# Mutating a minibinder against RuvA

The target is the Holliday junction branch migration complex subunit RuvA, from Acidobacteriota.

Target sequence: MIGRLSGRIAELGPGEVVVDAGGVGYEIRVPVSAHAWLAGRPEATLYVHTHVREDQIALFGFPTRSERDTFRSLIAVSGVGPRTALALLSGLTPLDLAAAIEGEQWRRLAAVPGIGRRTAERLIVELKGKLGAGTGASGGVREDAVSALVNLGYSVKDAEAAVAEVLRTDGELGLDQLLPRVLKLLVR

Starting binder: SLKEFLEELARSDDPVVRSLLRYASYDFIEMVRESEGESEEERRRRMEELERRFRAAYRAILA

All structures here, and the effect of every mutation, are computed predictions rather than measurements.

## 1. S25V/V32Q

There is reason to expect that S25V/V32Q makes binding neither stronger nor weaker. In the binder's second helix, V25 rests on target L179 and P180 as the serine does, and Q32 takes over the valine's contact with target N151. Neither finds a new partner, and the starting design stays.

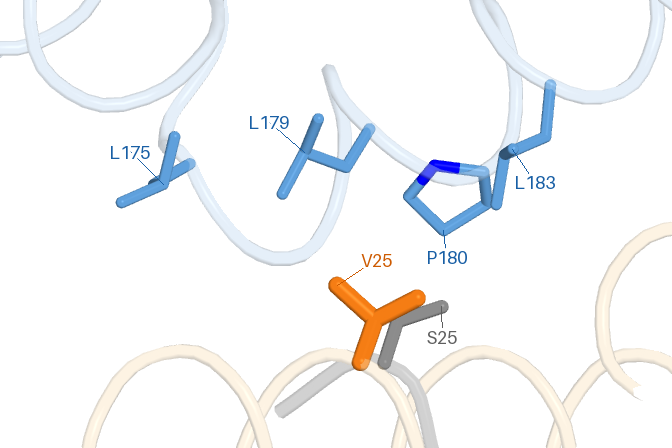
S25V near target L175, L179, P180 and L183, with the old side chain gray, the new one orange and target residues blue. In every panel, a dashed line is a polar contact in that particular model; the text counts only contacts that most of the models share.

## 2. I29Y

With I29Y, the binder is predicted to bind worse. The isoleucine, also in the second helix, lies against target L175 and L179. Tyrosine keeps L175 and hydrogen-bonds to target D144, but lets go of L179. The polar bond apparently does not repay the lost hydrophobic fit, so I29 stays.

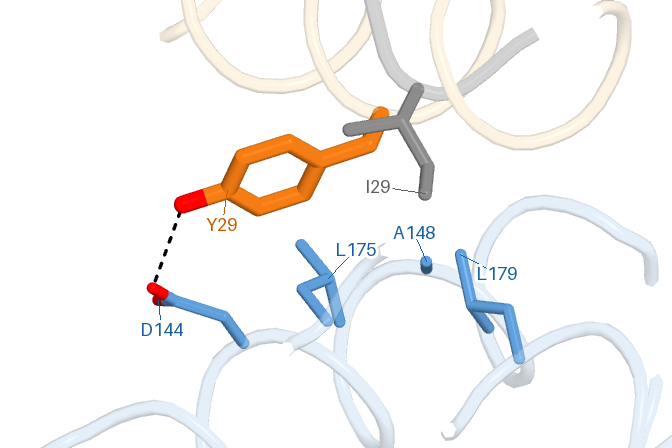
I29Y with target D144, A148, L175 and L179.

## 3. L21Y

Adding L21Y greatly loosens the modelled grip on the target. The leucine, in the second helix, sits against target P180. The tyrosine variant cannot be placed with confidence, so there are no new contacts to interpret. The ring may simply be too bulky, and L21 is retained.

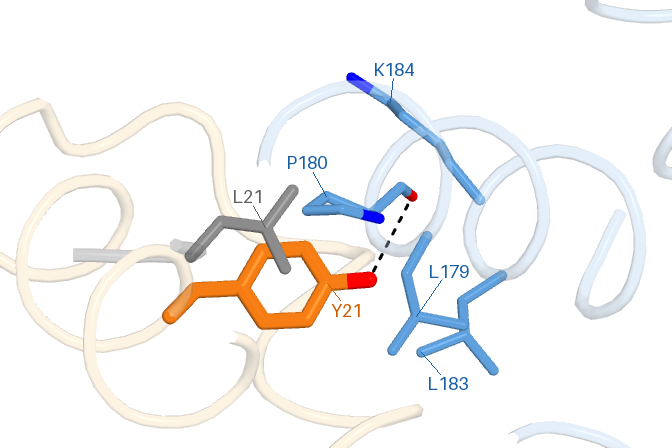
L21Y with target L179, P180, L183 and K184.

## 4. S19H

S19H is expected to strengthen binding. The serine, early in the second helix, makes no consistent contact with RuvA. Histidine reaches target S33 and T93 and hydrogen-bonds to the backbone of L89 and S90, where a target helix gives way to a loop. Binder R22 also settles against target P94. A longer side chain with ring nitrogens seems well suited to this exposed backbone, and the variant becomes the best design so far.

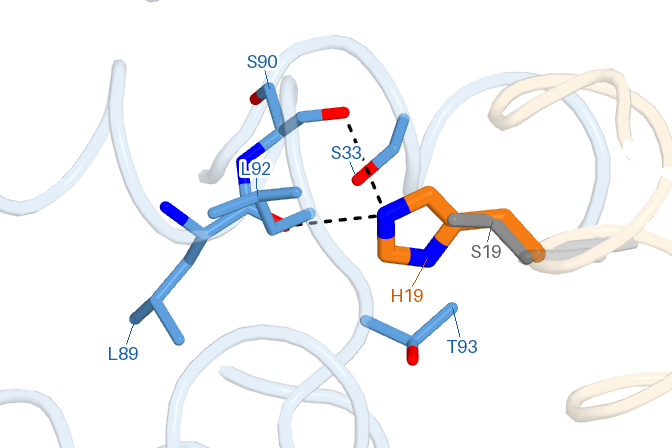
S19H with target S33, L89, S90, L92 and T93.

## 5. F28W

If F28W is made, the binder should bind worse, according to the prediction. Midway along the second helix, the phenylalanine covers target A148, N151 and L152. Tryptophan keeps these and adds a hydrogen bond to the A148 backbone, but binder Y26 loses target T64. The larger ring may nudge the helix out of position, and it is not kept.

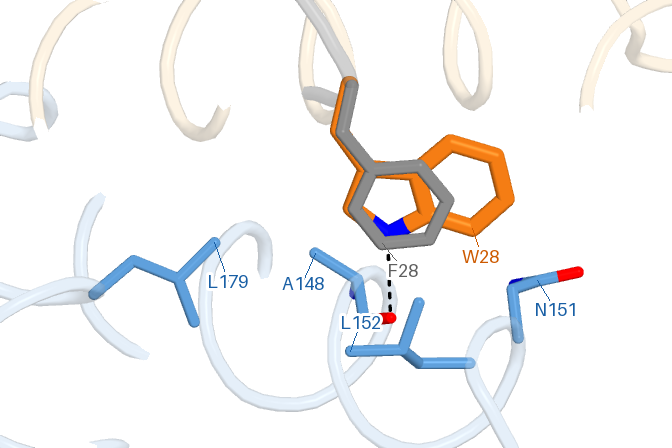
F28W with target A148, N151, L152 and L179.

## 6. K3R/R44Q

Introducing K3R/R44Q improves the predicted grip. In the first helix, arginine preserves the lysine's packing on target L152 and Y154 and adds a hydrogen bond to the backbone of G153 between them. Position 44, in the third helix, has no lasting target contact as either residue. Elsewhere, binder R53 gains target G40 and binder M47 loses L152.

The new backbone bond is a plausible explanation, but the mutations are not tested separately. Both join S19H in the best design so far.

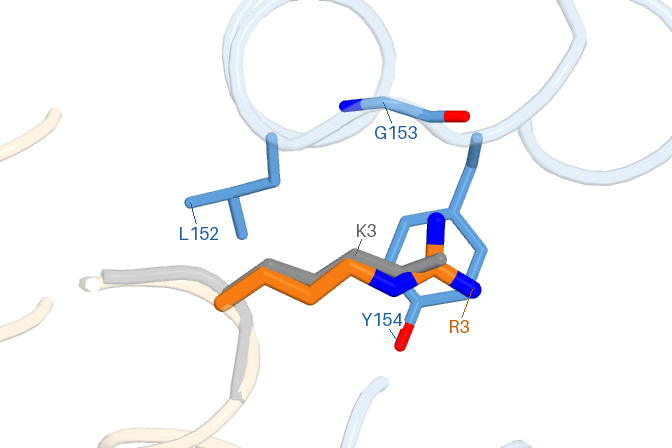
K3R with target L152, G153 and Y154.

## 7. R43K/R53K

There is reason to expect weaker binding from R43K/R53K, both in the third helix. R43 hydrogen-bonds to target N151 and packs against it, whereas lysine only grazes it. R53 touches target G40, close to the like-charged R41, and lysine there has no stable contact. Binder H19 also loses its bond to target S90. Charge is unchanged, so arginine's reach and hydrogen bonding probably matter at one or both positions. Both arginines stay.

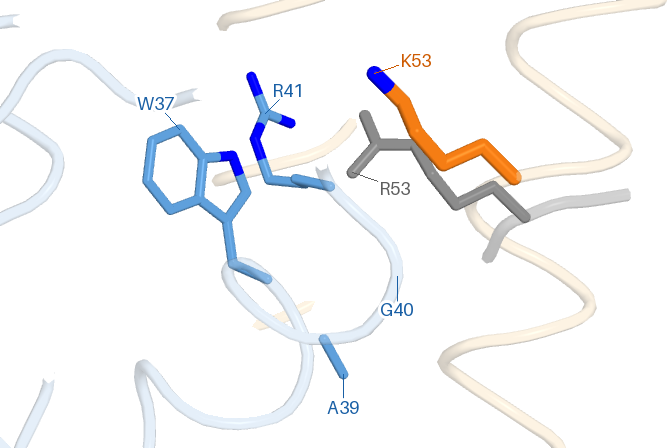
R53K with target W37, A39, G40 and R41.

## 8. F28Y/A60R

The binder is predicted to bind worse with F28Y/A60R. Tyrosine retains the packing on target A148 and L152 and adds hydrogen bonds to their backbone and to N151. Near the end of the third helix, R60 reaches target A39, where alanine has no regular partner. Against these gains, binder L6 loses target L183, H19 its bond to target S90, and I29 its contact with target D144. The new contacts may come at the expense of the wider fit, and the pair is dropped.

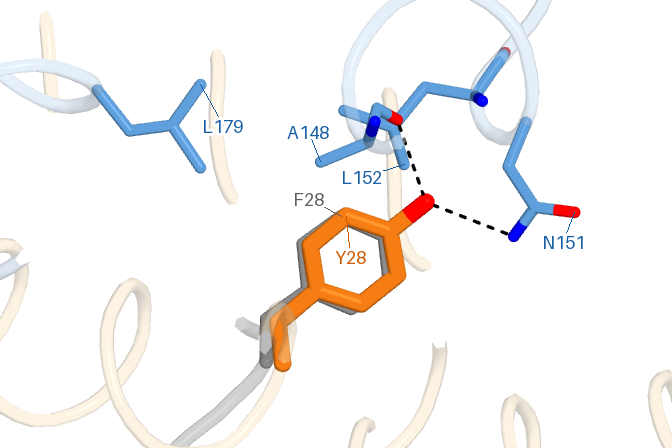
F28Y with target A148, N151, L152 and L179.

## 9. Y26H

Putting Y26H into the best design so far loosens its computed grip. From the second helix, the tyrosine spans target T64, L175 and D176. The smaller, more polar histidine keeps T64 and D176 but misses L175. Binder R33 loses L175 too, and H19 loses its bond to the target L92 backbone. Covering L175 seems to need the larger ring, so Y26 remains.

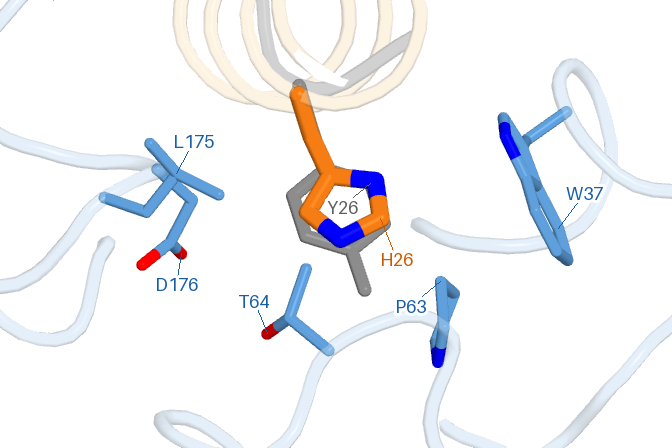
Y26H with target W37, P63, T64, L175 and D176.

## 10. S25V/A60R

S25V/A60R is expected to make binding much weaker. V25 meets the same target L179 and P180 as serine, and R60 only brushes target A39. The changes lie elsewhere: binder Y26 leaves target L175 and D176, H19 loses its bond to target S90, and R22 picks up target T64 and S66. This suggests a shift of the second helix, though the mutated residues' own contacts do not explain so large a loss. Neither mutation is kept.

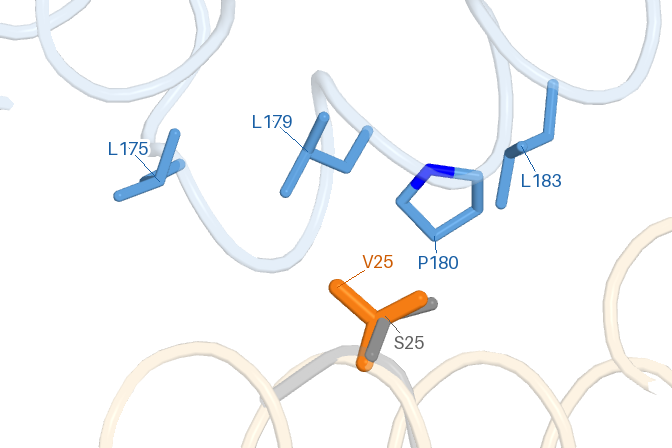
S25V with target L175, L179, P180 and L183.

## 11. R22E/F28Y

If R22E/F28Y is made, predicted binding is far worse. R22, in the second helix, forms salt bridges with target E67 and D176 and packs on P94. Glutamate gives these up for target T93, L95 and P180, with a hydrogen bond to T93. Y28 again bonds to target N151 and the A148 backbone, while binder D13 loses its salt bridge to target K184. Reversing a charge beside acidic residues is a likely cost, but the tyrosine may contribute. The pair is discarded.

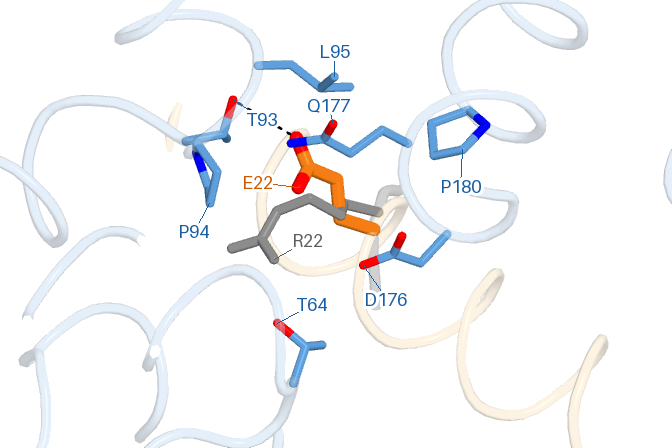
R22E with target T64, T93, P94, L95, D176, Q177 and P180.

## 12. L21F

Adding L21F sharply loosens the modelled grip. Phenylalanine keeps the leucine's contact with target P180 and also reaches L183, but binder H19 loses its bond to target L92, and Y23 and I29 change partners. Since tyrosine also fares badly here, the trouble is probably the aromatic ring's size or shape rather than a hydroxyl. L21 stays.

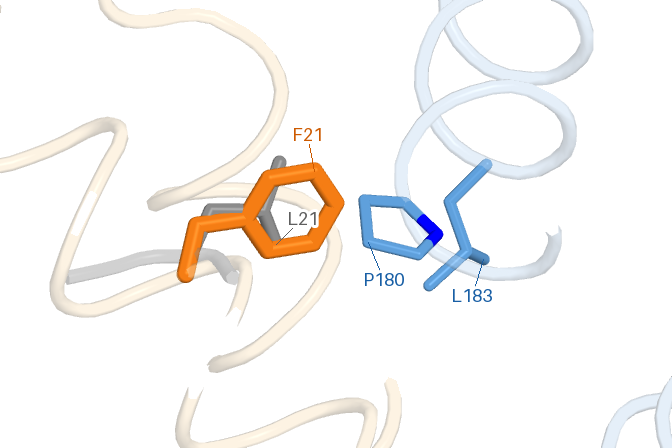
L21F with target P180 and L183.

## 13. A60R

A60R alone is expected to leave binding about the same, and is not carried forward. The arginine just skims target A39, and nothing else changes. This points to F28Y in variant 8 and S25V in variant 10 as the likelier costs, although either could depend on being paired with R60, and S25V was tolerated alongside V32Q in the starting design.

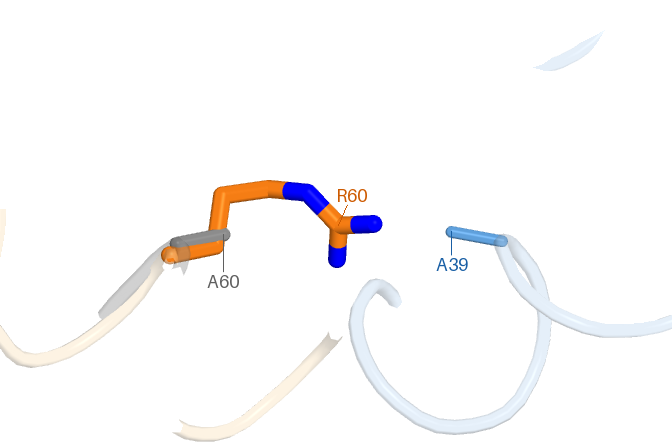
A60R with target A39.

## 14. A10E/R43K

With A10E/R43K, the binder is predicted to bind much worse. The first-helix alanine sits against target L183 and V187, and glutamate abandons both for target K184. Nearby, binder R11 loses V187 and D13 loses its salt bridge to K184. K43 again hardly reaches target N151. A charged side chain probably fits the hydrophobic patch poorly, but the two effects cannot be separated, and neither mutation is adopted.

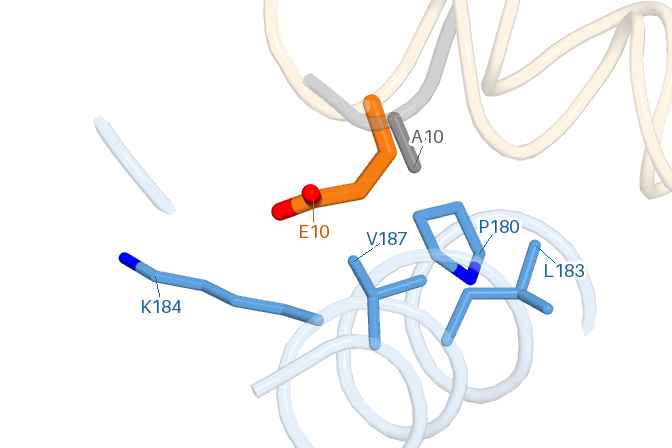
A10E with target P180, L183, K184 and V187.

## 15. H19E

Introducing H19E loosens the predicted grip. In the best design so far, the histidine packs on target S33, S90, L92 and T93 and hydrogen-bonds to the backbone of L89, S90 and L92. Glutamate makes only a glancing contact with T93. A carboxylate cannot donate hydrogen bonds to backbone carbonyls, which may be why it does not replace histidine. H19 stays.

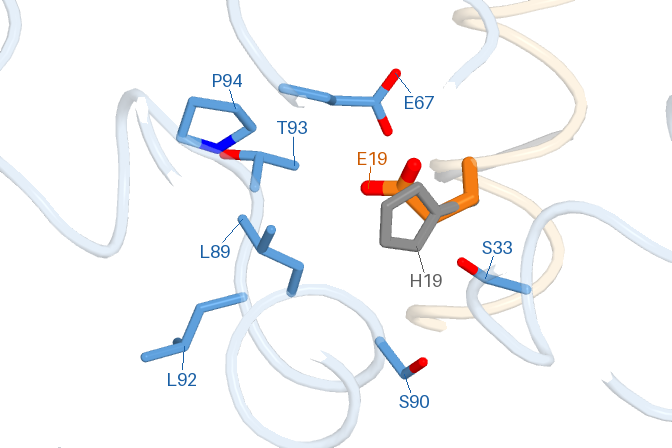
H19E with target S33, E67, L89, S90, L92, T93 and P94.

## The final design

The best design overall is variant 6, carrying K3R/S19H/R44Q. It is predicted to bind far better than the starting design, with a confidently modelled interface.

Final binder: SLREFLEELARSDDPVVRHLLRYASYDFIEMVRESEGESEEERQRRMEELERRFRAAYRAILA

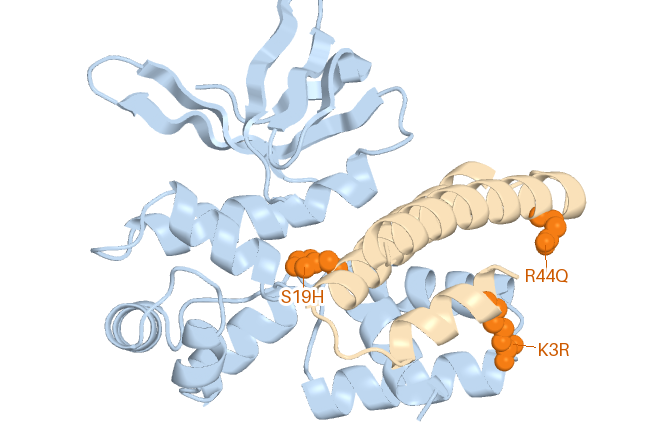
The final complex, with the target pale blue, the binder pale orange and the side chains that differ from the start as orange spheres.

## What RuvA wants from a binder

The predictions favor a close hydrophobic fit along the binder's first two helices. L2, L6 and A10 cover target L152, L183 and V187. In the second helix, they favor leucine at 21 against target P180, tyrosine at 26 across T64 and L175, phenylalanine at 28 on A148 and L152, and isoleucine at 29 on L175 and L179.

Around that core, they favor polar side chains with enough reach. The clearest case is histidine at 19, bonding to the target backbone from L89 to L92. Arginine is favored at 3 for the target G153 backbone, at 22 for E67 and D176, and at 43 for N151, though each is tested only in paired mutations.

The predictions argue against aromatic rings at 21, tyrosine at 29, histidine at 26, tryptophan or probably tyrosine at 28, and glutamate at 19 or probably at 10 and 22. Valine at 25 is risky, and arginine at 60 offers no evident gain. An extra hydrogen bond tends not to help when existing packing is lost to make it.